# Substitutions in a minibinder against a Streptomyces CAP domain protein

The target is a CAP domain-containing protein from Streptomyces. Its site is an exposed strand flanked by helices and loops that carry histidines, prolines and several arginines.

Target sequence: MMYVLALLLLCAPSARAEPRDPGPPPYPVAAGDPQDDMADEINQRRTEAGCPRIRLRHSLNRAAQGHSADMARHERLTHRGHDGSRPADRMRAAGYRPASSGEVLVVGPTTAGAAVERWMDSPPHRAIILACRYTHAGVGVAAGDNGPWWAVDLAAPQ

Starting binder: MKGHISSASVESDDPDDGGTIDIDVDDRKVDGKPVYDVNVEIEDKDPEKVKEKIETVKELLKLLF

Backbone model:
């Protein structure tokens, strides 16, 4: 009796598998979403350069949105969070483990297209957007007195 | 003092070794011309891995500029 119950407990299916961060559906997704608009603008440039498209991840969106809000709240354009976190620290805290990553920030542009145009006119920002090794991204945008605060994280998974 | 409106950062991470590369580039204008403030941080406990990361930073900077 008791040994049979113990064997059943040992054979119980594991429920410890965590659901993976479901990637966004393939393009296109709902219109008017600034995260989707930003991904579309970035992917237009990546496709023209011969790179794979990035796919938005909920975990990376949380990391980027948290940082855009932090920048807007503290009126500071910087890759360091108020807590001292770096971009990859925020990605890991949101449940994404990057092997490599980049972040691009801007304050002022009122549309995703205008933000991407500004980044593409700057060689170091353009190099991050066009880095073919990145396959995932996250987007944050926050309102503020100096205009919207944009954060985009691009990453290659481990 | 800064007139910049954008910033870019690149990280390469090795969490198993505890070593990191972090390159931050602030982009601002002075007299209508771009000025780039570049900050590089390399962290590793092993000096030989610091040397390896220095070479990686050189390659990343070539890609960024």
């Amino acid at each position: 009796m008791m040994y049979v119950l113990a064997l059943l407990l040992l054979c119980a299916p594991s429920a410890r598998a965590e659901p993976r961060d479901p990637g966004p559906p393939p393009y296109p997704v709902a219109a008017g979403d600034p995260q989707d608009d930003m991904a579309d603008e970035i992917n237009q440039r990546r496709t023209e350069a011969g790179c794979p498209r990035i796919r938005l991840r909920h975990s990376l969106n949380r990391a980027a949105q948290g940082h855009s809000a932090d920048m807007a709240r503290h009126e500071r354009l910087t890759h360091r969070g108020h807590d001292g976190s770096r971009p990859a620290d925020r990605m890991r805290a949101a449940g994404y483990r990057p092997a490599s990553s980049g972040e691009v920030l801007v304050v002022g542009p009122t549309t995703a297209g205008a933000a991407v145009e500004r980044w593409m006119d700057s060689p170091p920002h353009r190099a991050i957007i066009l880095a073919c090794r990145y396959t995932h991204a996250g987007v944050g945008v926050a309102a503020g007195d100096n205009g919207p605060w944009w954060a985009v994280d691009l990453a290659a998974p481990q | 003092m800064k007139g910049h409106i954008s910033s870019a950062s690149v990280e390469s991470d090795d969490p198993d070794d505890g070593g990191t590369i972090d390159i931050d580039v602030d982009d601002r204008k002075v007299d209508g011309k771009p000025v780039y403030d570049v900050n590089v941080e390399i962290e590793d406990k092993d000096p030989e891995k610091v040397k390896e990361k220095i070479e990686t930073v050189k390659e990343l900077l070539k890609l960024l500029f």

The binder's first strand pairs with the target backbone from A99 to V107. Throughout, residues numbered up to 65 are the binder's, and higher numbers are the target's. All structures and effects on binding are computational predictions, not measurements. Each trial modifies the incumbent, the best design so far, and is judged against it.

## Trial 1: S9K and D24N

S9 on the first strand and D24 on the second both rest against target H79, and S9 also pairs with the E103 backbone. Together, S9K and D24N seem to diminish predicted affinity. The variant has no reliable placement on the target, so contacts cannot explain the loss.

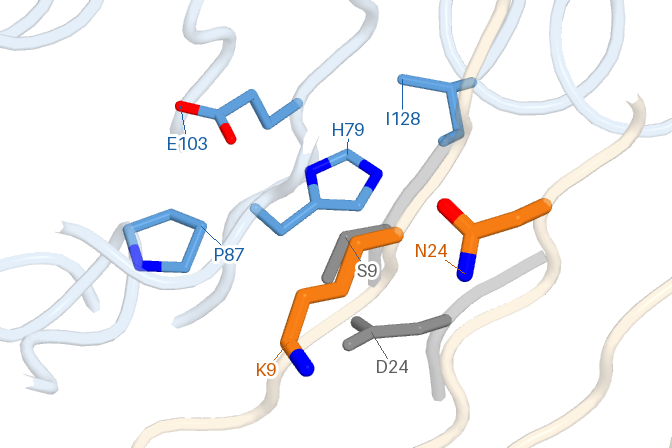
S9K and D24N near target H79, P87 and E103, with old side chains gray, new ones orange and target residues blue. Throughout, dashed lines are the polar contacts of just the one model drawn; a bond that most other predictions lack is treated as absent in the text.

## Trial 2: S6M

S6, on the first strand, lies against target V106 and H125. Once S6M is introduced, the modelled interaction weakens. No dependable binding mode emerges to show why, and the starting design remains the incumbent.

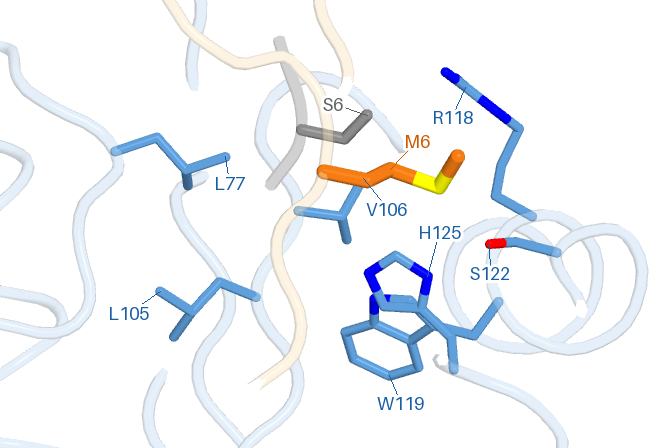
S6M among target V106, R118, W119 and H125.

## Trial 3: D27E and E41I

Second-strand D27 hydrogen-bonds to target S122, while third-strand E41 forms a salt bridge with R80. My prediction is that D27E with E41I leaves binding about unchanged, so the incumbent stays. E27 keeps the hydrogen bond, whereas I41 only grazes R80 and R86. The R80 bridge may be dispensable, unless the substitutions offset each other.

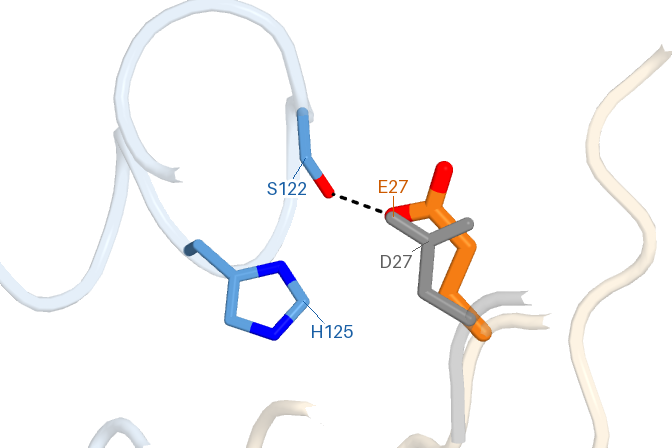
D27E beside target S122 and H125.

## Trial 4: S6M and L63E

S6M again replaces the serine against target V106 and H125, while L63E changes a helix residue that just brushes A127. The pair is predicted to make a tighter binder, which becomes the incumbent.

M6 extends its packing to R118 and W119, and E63 forms a salt bridge with R133. Only L63E separates this variant from trial 2, so the new charge pair plausibly anchors the helix. Whether methionine helps in this setting is untested.

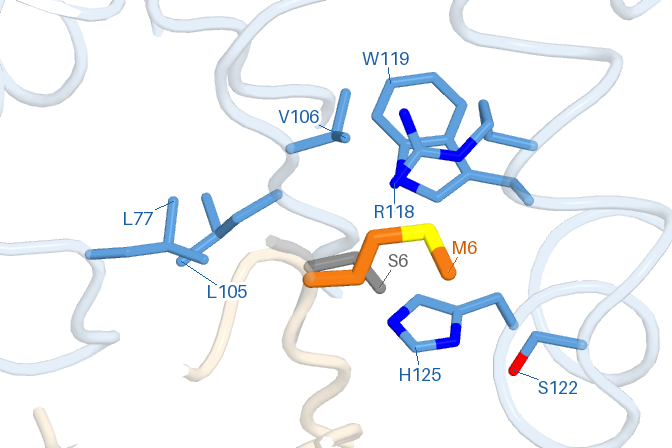
S6M with target V106, R118, W119 and H125.

## Trial 5: I5A and T20S

First-strand I5 pairs with the backbone of target V107, and second-strand T20 has no lasting contact. I5A and T20S appear to lower computed affinity. A5 keeps the pairing and S20 skims R86, but packing around P124 rearranges and D27 loses its bond to S122. These distant changes suggest that the binder sits differently.

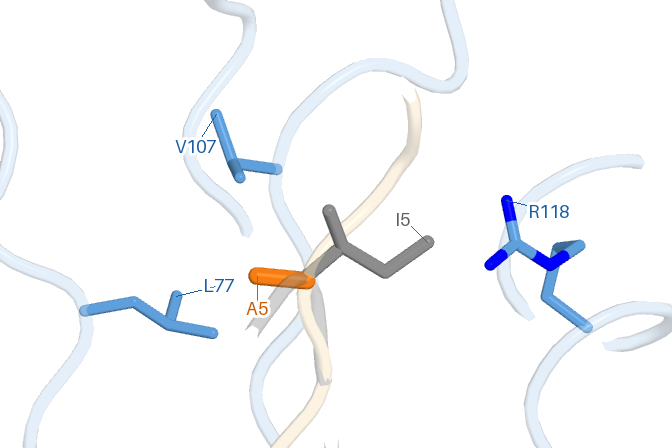
I5A near target L77, V107 and R118.

## Trial 6: D13Y

D13, on the first strand, forms a salt bridge with target R92 and pairs with the A99 backbone. With D13Y in place, the predicted interaction strengthens greatly, and the variant becomes the incumbent. Y13 retains the pairing, gives up the bridge and leans on Q158. A broad aromatic surface apparently serves this end of the site better than a small, charged group.

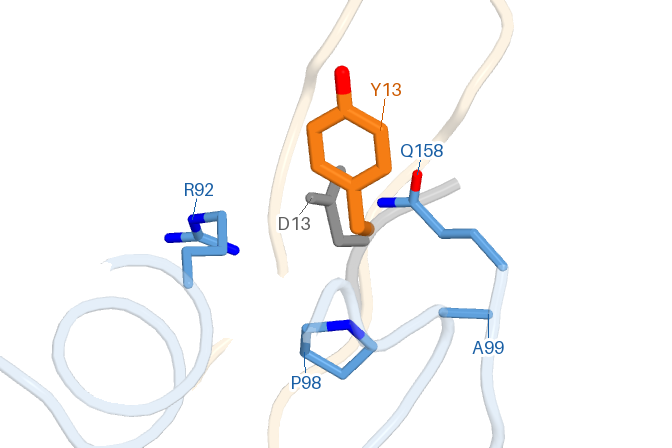
D13Y beside target R92, A99 and Q158.

## Trial 7: D27K and L64V

D27 bonds to target S122 and touches H125, while L64 in the helix covers P124 and I128. I expect D27K with L64V to weaken binding sharply. K27 loses the hydrogen bond, the shorter V64 no longer reaches I128, and the bridge from E63 to R133 disappears. Either substitution could be responsible.

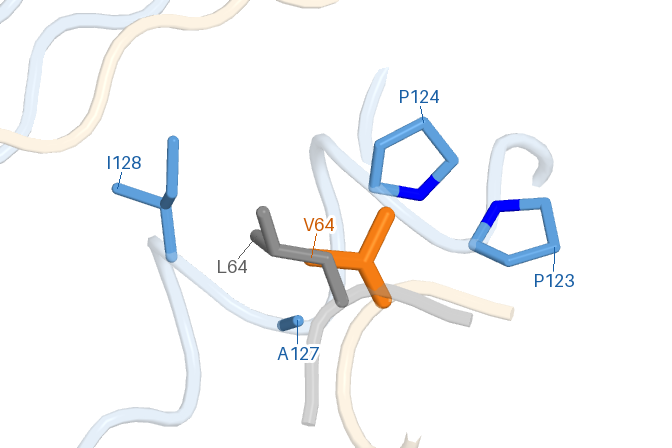
L64V near target P124, A127 and I128.

## Trial 8: A8Q

A8, midway along the first strand, nestles against target P124 and H125, with backbone hydrogen bonds to H79 and H125. A8Q is predicted to make a much looser binder. Q8 loses the H125 bond, S7 releases H79, and I5 unpairs from V107. The longer side chain probably lacks room and pries the strand away.

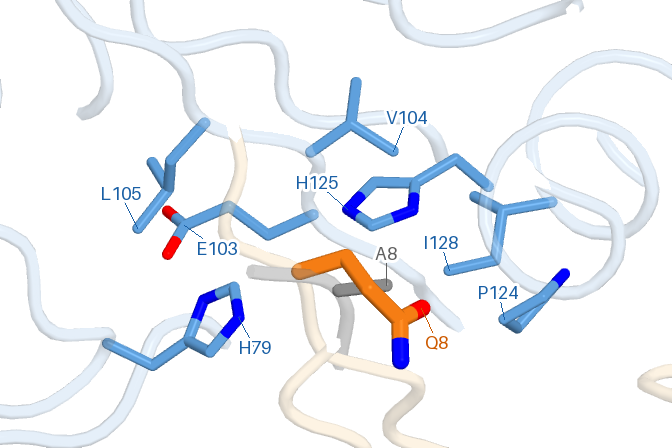
A8Q among target H79, P124 and H125.

## Trial 9: E11D and E63D

First-strand E11 forms a salt bridge with target R86, contacts P87 and A88, and hydrogen-bonds to the A88 and S101 backbones. E63 pairs with R133. Shortening both through E11D and E63D seems to cut predicted affinity severely. D11 bonds only to S101, and D63 merely grazes A127. Charge is conserved, so reach probably matters at one or both positions.

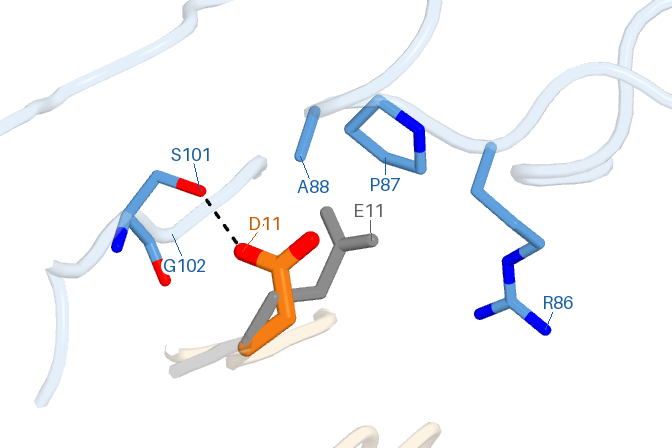
E11D beside target R86, A88 and S101.

## Trial 10: L64I

L64 spans target P124 and I128 from the helix. Once L64I is introduced, the computed interaction weakens markedly. Like valine before it, isoleucine keeps P124 but loses I128. Both branch close to the backbone, suggesting that this patch needs leucine's shape as well as its hydrophobicity.

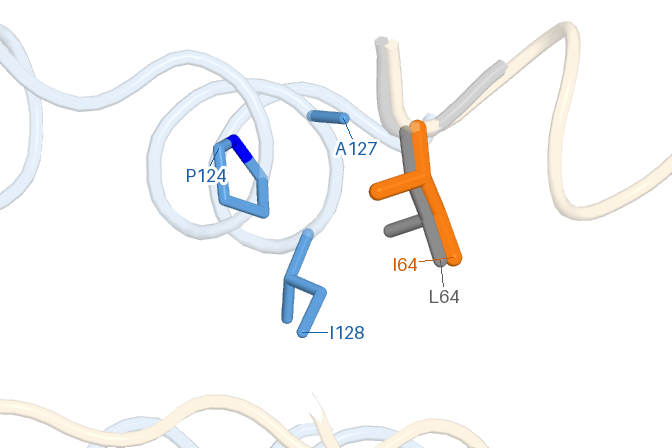
L64I with target P124, A127 and I128.

## Trial 11: A8Y and D24H

A8 sits against target P124 and H125, while D24 touches H79 and, in the incumbent, forms a salt bridge with R86. My prediction is that A8Y with D24H weakens binding greatly. The binder cannot be placed with confidence. Crowding at position 8 would fit the glutamine result, though removing the acid may also contribute.

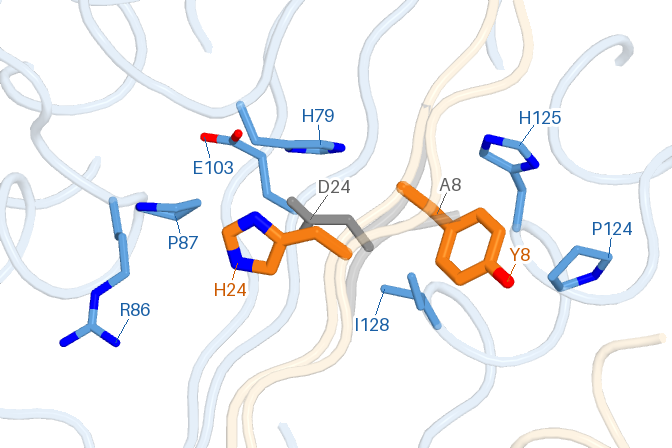
A8Y and D24H near target H79, R86, P124 and H125.

## Trial 12: S9Y and L64I

S9 hydrogen-bonds to target R86 as well as contacting H79 and E103, and L64 covers P124 and I128. S9Y with L64I is expected to give a far looser binder. Y9 lies against H79 and P87 but loses the R86 bond, E11 loses P87 and its bond to A88, and I64 again misses I128. L64I is costly alone, so tyrosine's share is unclear.

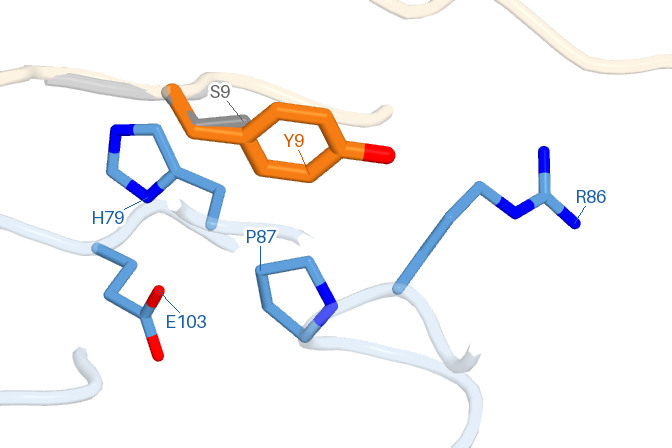
S9Y among target H79, R86, P87 and E103.

## Trial 13: I5R and Y13D

I5 pairs with and rests against target V107, while Y13 pairs with A99 and touches Q158. I5R and Y13D seem to reduce modelled affinity steeply. R5 keeps the backbone pairing but turns to L77, and D13 regains the R92 bridge. Undoing the gain of trial 6 may be explanation enough, leaving arginine's effect unresolved.

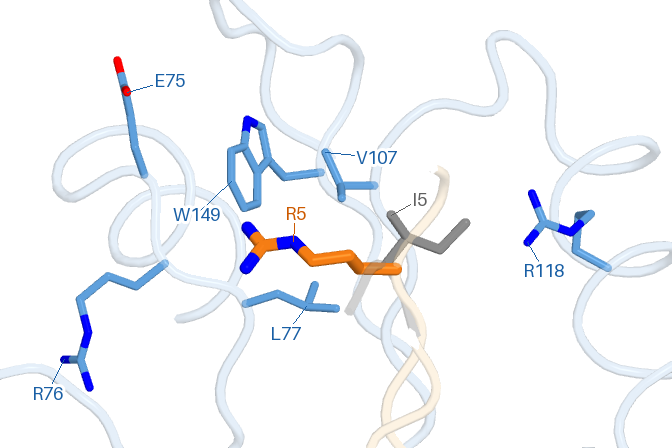
I5R near target L77, V107 and R118.

## Trial 14: V25R

V25, on the second strand, meets the ring of target P124. With V25R, the predicted interaction becomes much weaker. No trustworthy bound arrangement emerges, but a long, charged side chain plausibly fits poorly among the hydrophobic residues around this proline.

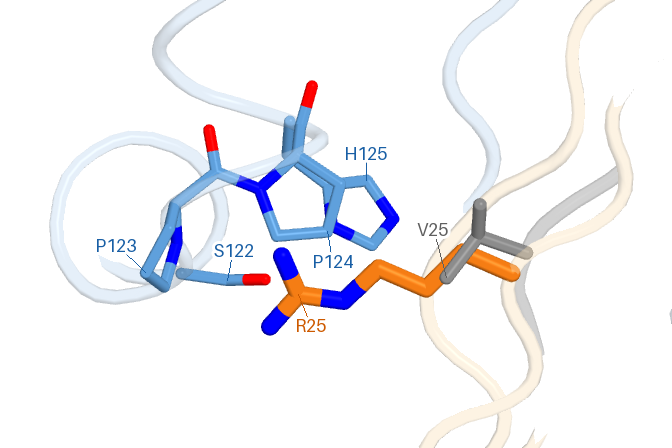
V25R, overlaid on the incumbent's pose, beside target S122, P123, P124 and H125.

## Trial 15: I5T and M6F

I5 pairs with target V107, and neighboring M6 contacts V106, R118, W119 and H125. I expect I5T with M6F to weaken binding substantially. T5 loses the backbone pairing, F6 trades W119 for S122, and E11 slips from P87. A rigid ring may fit less well than flexible methionine, but the two effects cannot be separated.

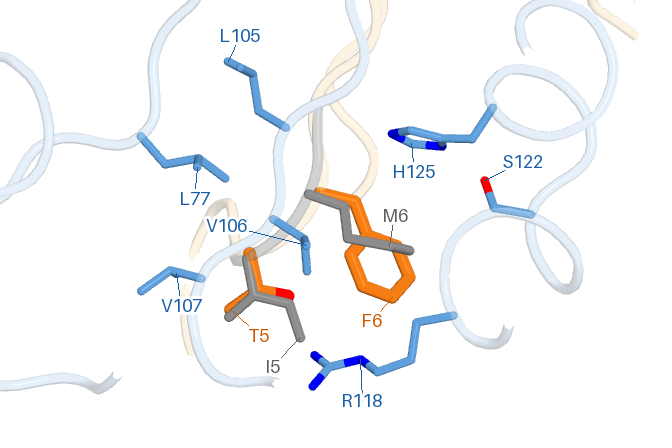
I5T and M6F among target V106, V107, R118 and H125.

## Trial 16: E11M

The E11 side chain engages target R86, P87 and A88. E11M is predicted to make a far looser binder. M11 still touches A88 and pairs with S101, but cannot form the R86 salt bridge and loses the hydrogen bond to A88. Together with trial 9, this suggests that the position needs both length and negative charge.

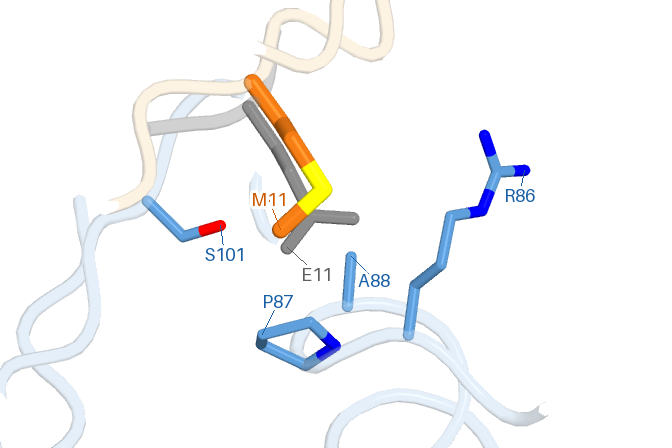
E11M beside target R86, P87, A88 and S101.

## Trial 17: D22A and D27E

On the second strand, D22 forms a salt bridge with target R86, while D27 bonds to S122 and touches H125. D22A and D27E seem to enhance predicted affinity, and both are carried forward.

A22 still contacts R86, and E27 keeps the S122 bond. E11 now lies along R86, while Y13 moves from Q158 onto A88 and R92. With E11 and D24 already bridging to R86, another acid may be surplus, though neither substitution is tested alone.

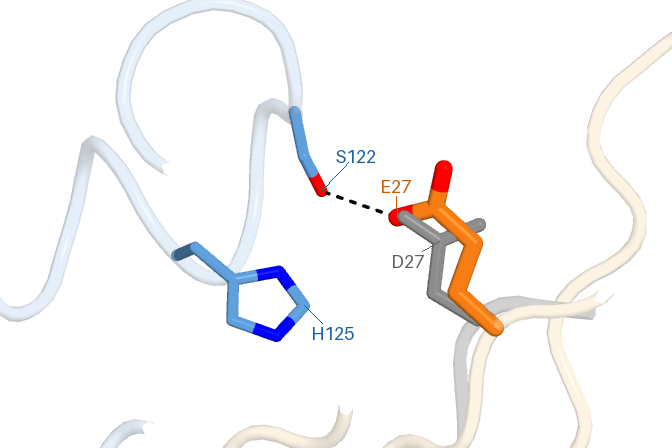
D27E with target S122 and H125.

## The resulting design

The best design combines S6M, D13Y, D22A, D27E and L63E. Its interface is modelled with confidence, and it is predicted to bind far better than the starting design.

Final binder: MKGHIMSASVESYDPDDGGTIAIDVDERKVDGKPVYDVNVEIEDKDPEKVKEKIETVKELLKELF

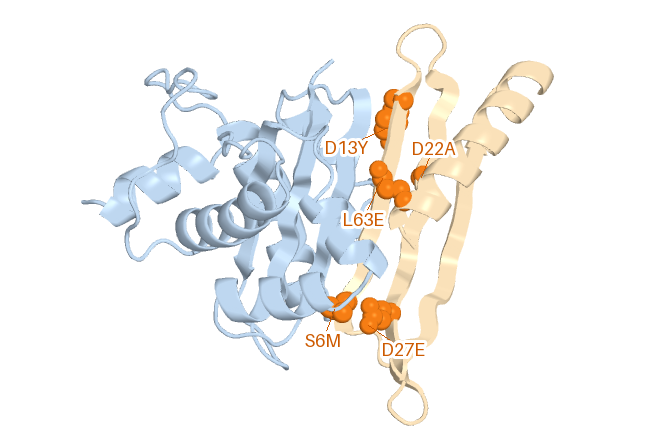
The whole final complex, with the target pale blue, the binder pale orange and side chains that differ from the start as orange spheres.

## What this target wants from a binder

The predictions favor a strand that stays paired with the target from A99 to V107. Along it, they prefer a small alanine at position 8, a glutamate at 11 that reaches R86 and the A88 backbone, and tyrosine over aspartate at 13. The best design also has isoleucine at 5, methionine at 6 and serine at 9, although their individual benefits are not established.

Beyond that strand, they favor hydrophobic cover for target P124 from valine at 25 and leucine at 64, which also reaches I128. Glutamate at 63 suits R133, and either acid at 27 can bond to S122. The arginines do not reward every acid, however: the best design does without the salt bridges from positions 13 and 22.

The predictions argue against bulk at 8, an uncharged residue at 11, arginine at 25, branching near the backbone at 64, and shortening the glutamates at 11 and 63 together.